Mutating a minibinder against an Ancylobacter DUF930 protein

The target is a DUF930 domain-containing protein from Ancylobacter, and the sequence used may be one domain of it.

Target: MIRATRMLSEQALDSPRSRGLRRSLATLAGDERMAQLCDLEAMEQVQAWNASFQPDRLVDYALSDTRMEGDTLVAHGGAFRSRRQWYEISFRCELDPSQRKVIGFAFHVGEAIPRDEWAIDNLAASR

Its site includes the arginine-rich stretch P16–R19, helical residues such as L21, S24, L25 and L40, and charged residues including D39, R57, D60 and D65. The binder has 64 residues and meets the site with two helices.

Starting binder: MSKENLRAILFFLNFLSSVIDRMAKANKEKYGTSEPTEEQVKILLKYIDDASKMIKELLKEEEQ

Predicted complex (target, then binder):
């Protein structure tokens, strides 16, 4: 896994242009809000790691259900979409529930997911 | 529009998609249907309104 040295979701959410998103996130139940924060972190980290990726969707449960390990969200079978192609992703996302921010993140980008598997894996068709 | 503003809109659209997907998954497991409840429709419309407000703010920023 690639270990992030700097959390990127906090920076993205701290912008005045993200005020509406911050308000909407605050209305979610705790576990759902944590998952959304981790998904945002994942997309930011993938793009920062390899600029040829431009993630625009992420489904952290695409290939298998996620698991909470204390304050860590573990996605073993996630997927993200970039440039009309879905890719496997796994990550460990450590949260600070009292402050509702990501404080640790590690990830692995896997292979492109064959198009004939998208419907089985709960992925939106993309042409 | 700036690259940063477009990215903010993209993140909000991803947020909306994820809320809808999780809502449908939970409803299918709990009620046997992916159809949203009346309360869930109200929640989704509120999020859409929040996105519209964000876009309006970004458009004003572009004018300045």
């Amino acid at each position: 896994m690639i270990r992030a040295t700097r959390m990127l979701s906090e920076q993205a959410l701290d912008s005045p242009r993200s005020r509406g998103l911050r308000r909407s996130l605050a209305t979610l139940a705790g576990d759902e809000r944590m998952a959304q924060l981790c998904d945002l972190e994942a997309m930011e980290q993938v793009q920062a790691w390899n600029a040829s990726f431009q993630p625009d969707r992420l489904v952290d449960y695409a290939l298998s259900d996620t698991r909470m390990e204390g304050d860590t969200l573990v996605a073993h079978g996630g997927a993200f979409r970039s440039r009309r192609q879905w890719y496997e992703i796994s990550f460990r996302c450590e949260l600070d529930p009292s402050q509702r921010k990501v404080i640790g993140f590690a990830f692995h980008v896997g292979e492109a997911i064959p198009r004939d598997e998208w419907a089985i894996d709960n992925l939106a068709a993309s042409r | 529009m700036s690259k940063e503003n477009l990215r903010a809109i993209l993140f909000f659209l991803n947020f909306l998609s994820s809320v809808i997907d999780r809502m449908a998954k939970a409803n299918k497991e709990k009620y046997g249907t992916s159809e949203p409840t009346e309360e869930q429709v109200k929640i989704l419309l509120k999020y859409i309104d929040d996105a519209s407000k964000m876009i309006k703010e970004l458009l004003k920023e572009e004018e300045q």

Every complex here is a model, and every binding outcome is predicted from it, not measured. Mutations are in the binder, and each mutant is built on and compared with the reference, the best design so far.

1. Q: E57, on the second helix, forms a salt bridge with target R19. What does E57D do? A: Predicted binding is about the same, and the reference stays. The shorter aspartate still reaches R19, so either acid seems to serve.

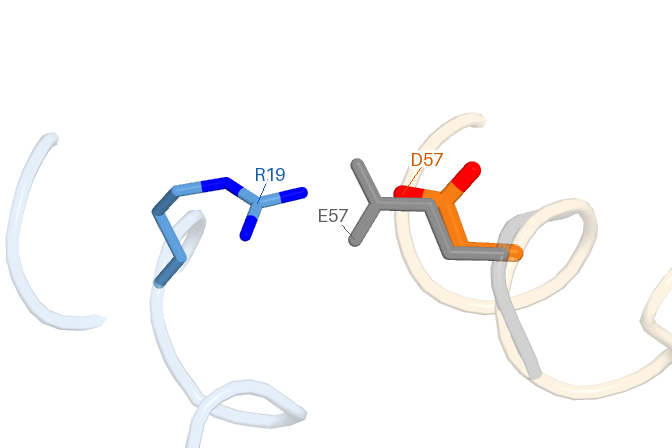
E57D beside target R19, with the old side chain gray, the new one orange and target residues blue. These views use one predicted model apiece and draw its polar contacts as dashes; the text counts only contacts that most of the models share.

2. Q: M54, on the second helix, only grazes target R17. How does M54E fare? A: It is expected to be a stronger binder and becomes the reference. Glutamate lies lightly against target P16–G20, where nearby arginines and the start of a helix plausibly favor negative charge. Binder F11, F12 and D21 gain contacts, while N14 loses a hydrogen bond and E57 its salt bridge.

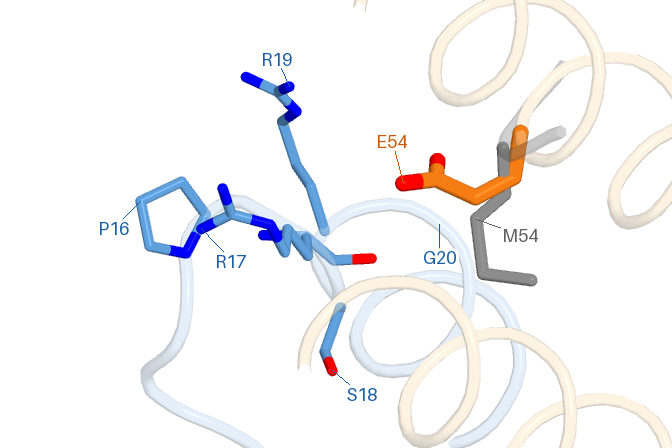
M54E with target P16 through G20.

3. Q: K28, on the first helix, has no steady contact with the target. Does K28E matter? A: It performs about equally in silico and is not kept. Glutamate finds no lasting partner either, which probably explains the tolerance, although binder R22 leaves target Y61.

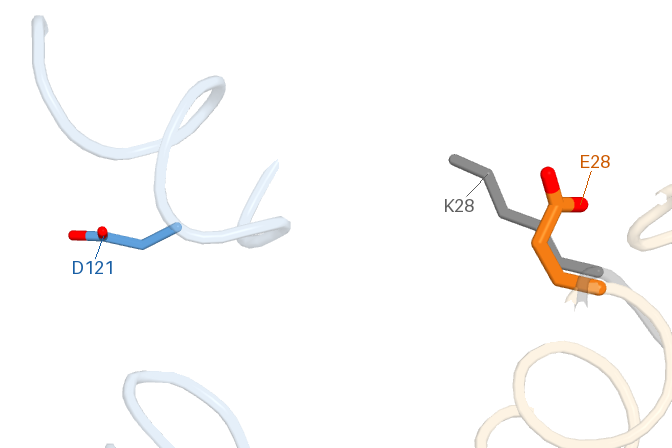
K28E with target D121.

4. Q: F15, on the first helix, nestles among target L21, S24, L25, L28 and Q36. What happens with F15L? A: The mutation is predicted to weaken binding greatly. The mutant cannot be placed reliably on the target, suggesting that leucine, though hydrophobic, cannot fill the space as a flat ring does.

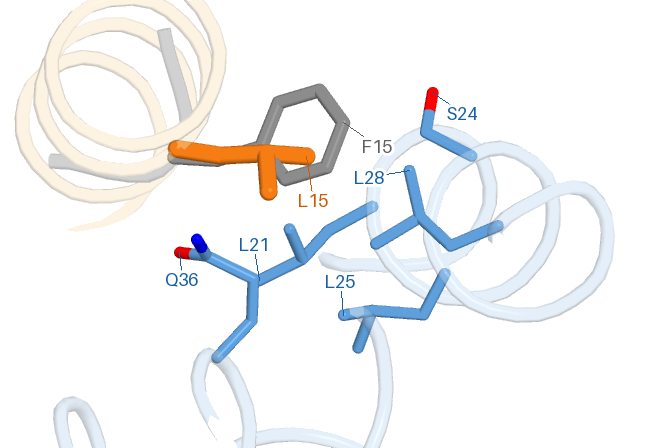
F15L with target L21, S24, L25, L28 and Q36.

5. Q: What about F15K, in the same leucine-lined pocket of the target? A: This mutant underperforms badly in silico. Its binding position is uncertain; burying a flexible, charged side chain among leucines is likely costly.

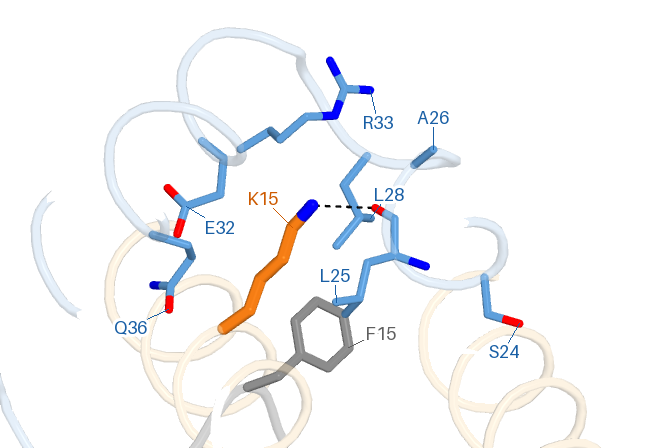
F15K with target residues including S24, L25, L28 and Q36.

6. Q: S17, on the first helix, just brushes target R57. What comes of S17D? A: A weaker binder is expected, so serine stays. Aspartate does form a salt bridge with R57, but binder R22 loses contact with target Y61. Perhaps so short an acid reaches its partner only at a cost to the surrounding fit.

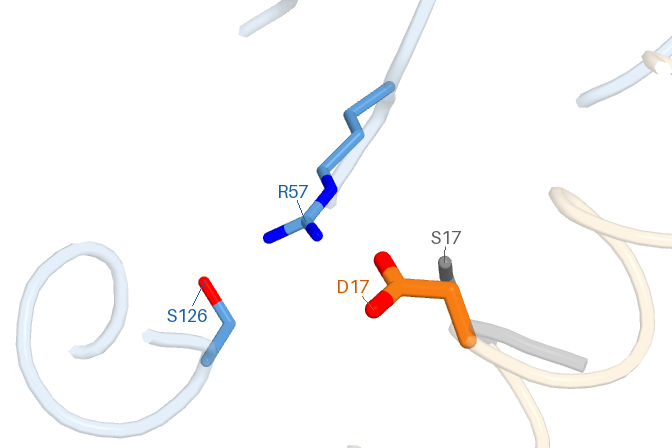
S17D with target R57 and S126.

7. Q: L58, on the second helix, rests against target R17. How does L58E compare? A: It underperforms in silico. Glutamate pairs with R17, but binder E4 loses its own salt bridge to that arginine, and binder F12 comes away from target G20 and L21. The new bridge appears merely to replace an old one while disturbing the packing.

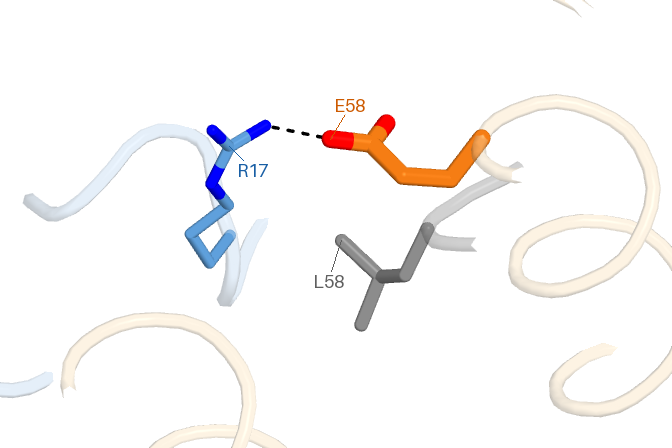
L58E with target R17, the old binder laid onto the new pose.

8. Q: R22, on the first helix, lies against target E32 and Y61 and forms salt bridges with D39 and D60. What does R22F change? A: It is predicted to weaken binding. The ring keeps only the E32 contact, and binder S18 loses its hydrogen bond to target Q36. An uncharged ring seems a poor match for this acidic patch.

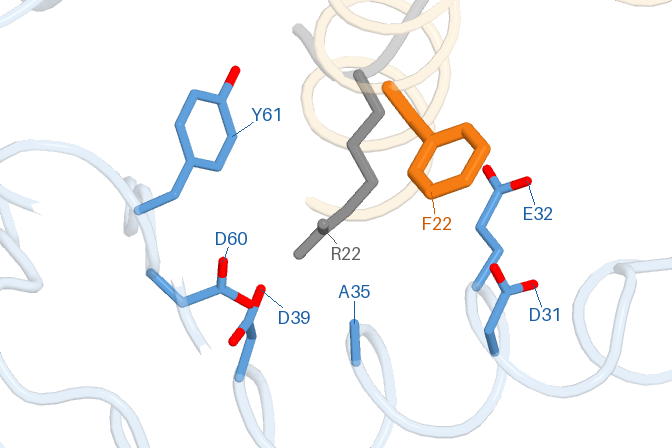
R22F with target residues including E32, D39, D60 and Y61.

9. Q: How does L58V affect a position that leans on target R17? A: The mutant is expected to be a weaker binder. Valine makes no steady target contact, and binder F12 loses target S24. Leucine's extra length probably lets it reach the arginine's hydrocarbon stem.

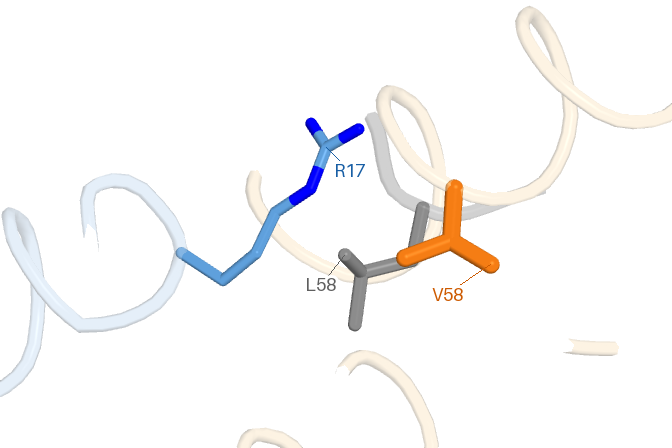
L58V with target R17.

10. Q: E54 sits lightly against target P16–G20. What follows from E54K? A: Predicted binding is much weaker. No dependable complex emerges, consistent with lysine being repelled by target R17 and R19, where glutamate is favored.

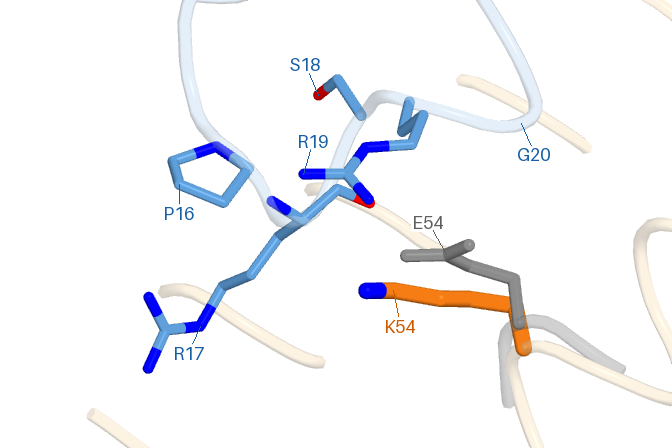
E54K with target P16 through G20.

11. Q: R22 contacts target E32, D39, D60 and Y61. What is the effect of R22K? A: It underperforms by a wide margin in silico. Both salt bridges survive, but the E32 and Y61 contacts go, as does the hydrogen bond from binder F15's backbone to target Q36. Arginine's broad, flat tip seems to matter beyond its charge, though the contacts do not explain why lysine's drop exceeds phenylalanine's.

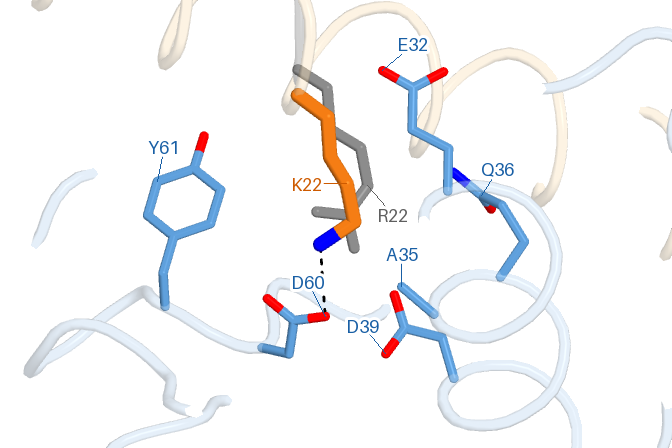
R22K with target residues including E32, D39, D60 and Y61.

12. Q: Y47, on the second helix, touches target S24 and hydrogen-bonds to T27. What does Y47A do? A: It is expected to be a far weaker binder. The model gives no trustworthy placement, plausibly because alanine offers neither the ring nor the hydroxyl.

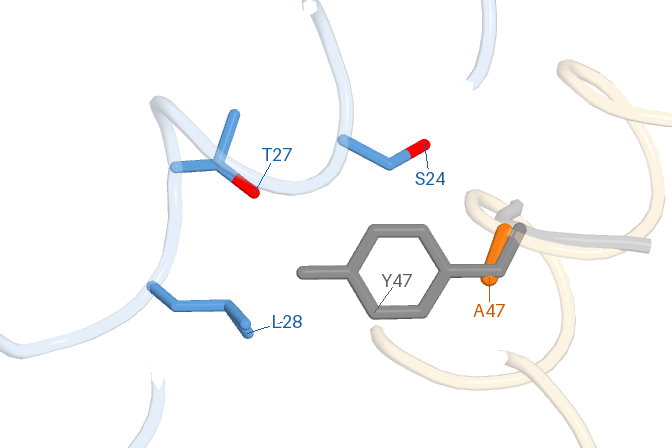
Y47A with target S24, T27 and L28.

13. Q: And Y47W, at the same spot beside target S24 and T27? A: Binding is predicted to weaken. Tryptophan touches S24 and L28 but lacks the T27 hydrogen bond, and binder F12 loses target G20, L21 and S24. The larger ring may disrupt that neighboring packing.

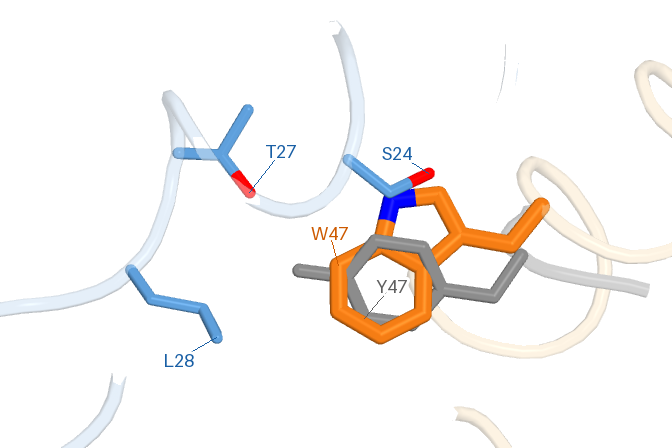
Y47W with target S24, T27 and L28.

14. Q: How does Y47N do in place of the tyrosine that meets target S24 and T27? A: It underperforms in silico, and tyrosine stays. Asparagine holds no steady contact, presumably being too short, and binder F12 loses S24. New contacts from binder F11 and E54, including an E54 salt bridge to target R23, may soften the loss.

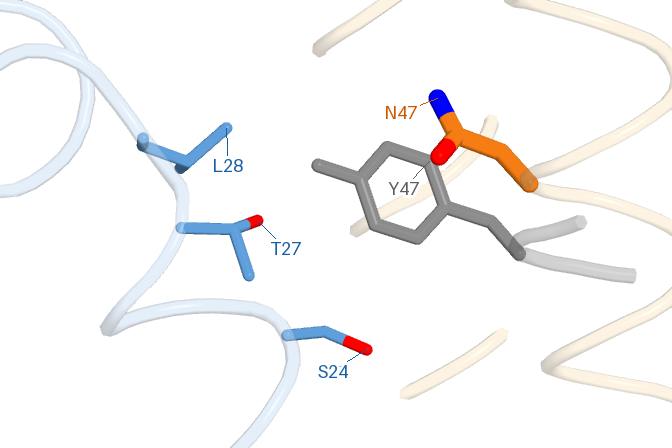
Y47N with target S24, T27 and L28.

15. Q: F12, on the first helix, lies along target G20, L21 and S24. What comes of F12Y? A: It outperforms in silico and becomes the reference, carrying M54E with it. Tyrosine keeps all three contacts and adds hydrogen bonds to S24 and the G20 backbone. The likely benefit is polar bonding with no sacrifice of packing.

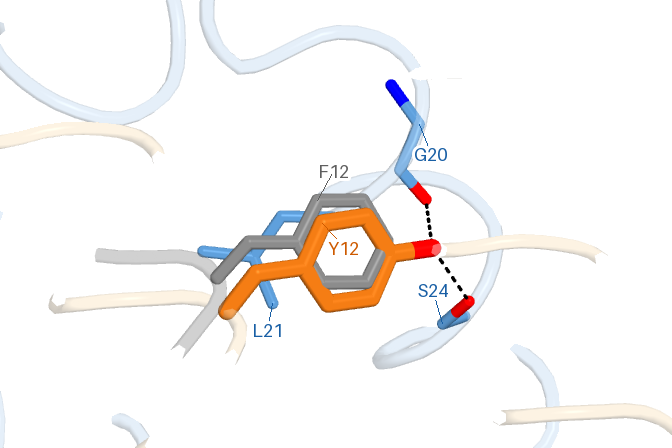
F12Y with target G20, L21 and S24.

16. Q: S17 now rests against target R57. How does S17E fare? A: It is predicted to strengthen binding, and the mutant becomes the reference. Glutamate forms a salt bridge with R57, binder N14 gains a hydrogen bond to the same arginine, and binder F11 reaches target M43. Aspartate also made the bridge, on an earlier reference, so glutamate's longer reach may be what counts.

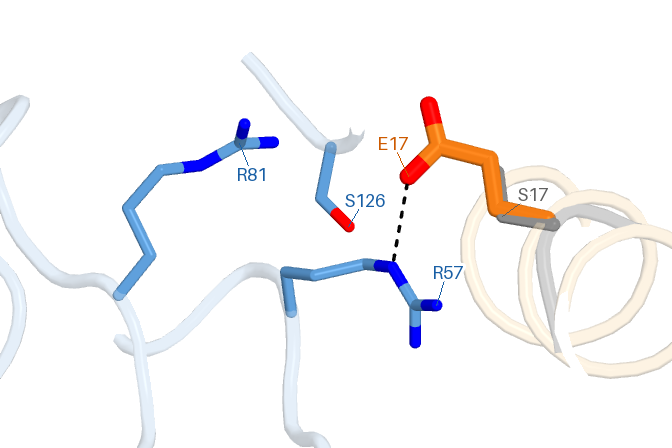
S17E with target R57, R81 and S126.

17. Q: K25, on the first helix, lies against target Y61 and forms a salt bridge with D65. What happens with K25Y? A: A much weaker binder is expected. Tyrosine keeps Y61 but offers D65 only a hydrogen bond, while binder N14 loses target R57 and binder F11 loses target M43. The charge pair may help seat the whole helix.

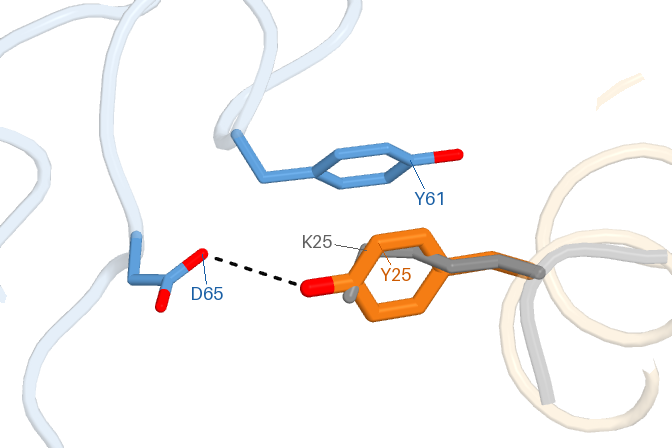
K25Y with target Y61 and D65.

18. Q: F15 occupies the pocket of target L21, S24, L25, L28 and Q36. What does F15Y do there? A: It is predicted to weaken binding sharply. The complex cannot be modeled with confidence; the pocket may lack room or a partner for the hydroxyl.

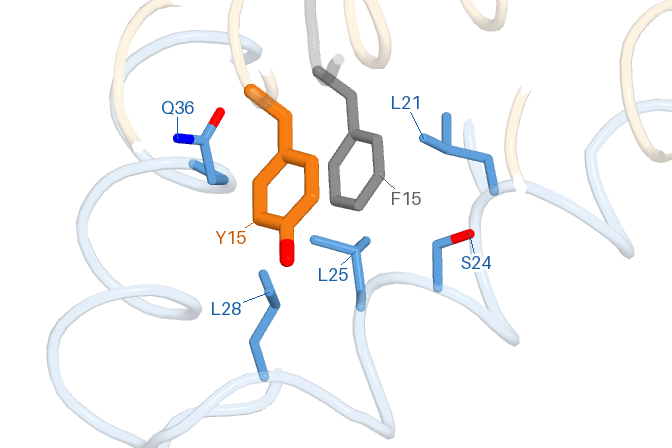
F15Y with target L21, S24, L25, L28 and Q36.

19. Q: How does F15H fare among those target leucines, S24 and Q36? A: It underperforms heavily in silico, and phenylalanine stays. Histidine hydrogen-bonds to S24 and Q36 but loses L25 and L28, and binder Y12 lets go of S24. Polar bonds apparently cannot repay the lost hydrophobic contact.

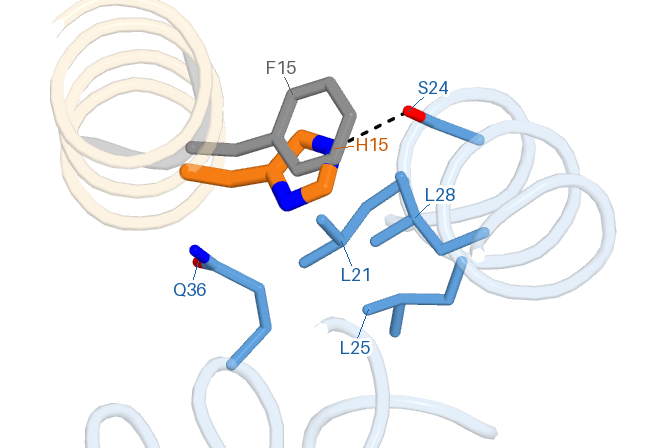
F15H with target L21, S24, L25, L28 and Q36.

The best design carries F12Y/S17E/M54E. It is expected to be a far stronger binder than the start, and its interface is modeled with confidence.

Final binder: MSKENLRAILFYLNFLESVIDRMAKANKEKYGTSEPTEEQVKILLKYIDDASKEIKELLKEEEQ

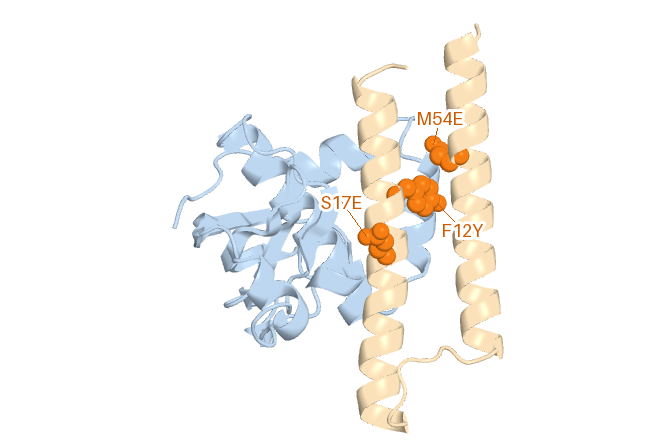
The final complex, with the target pale blue, the binder pale orange and side chains that differ from the start as orange spheres.

The predictions favor a binder whose first helix carries most of the interface. Position 15 needs phenylalanine for the target's leucine pocket, while tyrosine at 12 adds hydrogen bonds to target G20 and S24. Glutamate at 17 suits target R57, and arginine at 22 and lysine at 25 suit target D39, D60, Y61 and D65. On the second helix, the preferences are tyrosine at 47 for target S24 and T27, glutamate at 54 near target P16–G20, and leucine at 58 against target R17. Positions 28 and 57 tolerate the changes tried.

The models argue against smaller or more polar residues at 15, replacing R22, K25 or Y47, and positive charge at 54. They also warn against judging a mutation by its salt bridges alone: aspartate at 17, glutamate at 58 and lysine at 22 all form them, yet each loses contacts elsewhere and is predicted to weaken binding.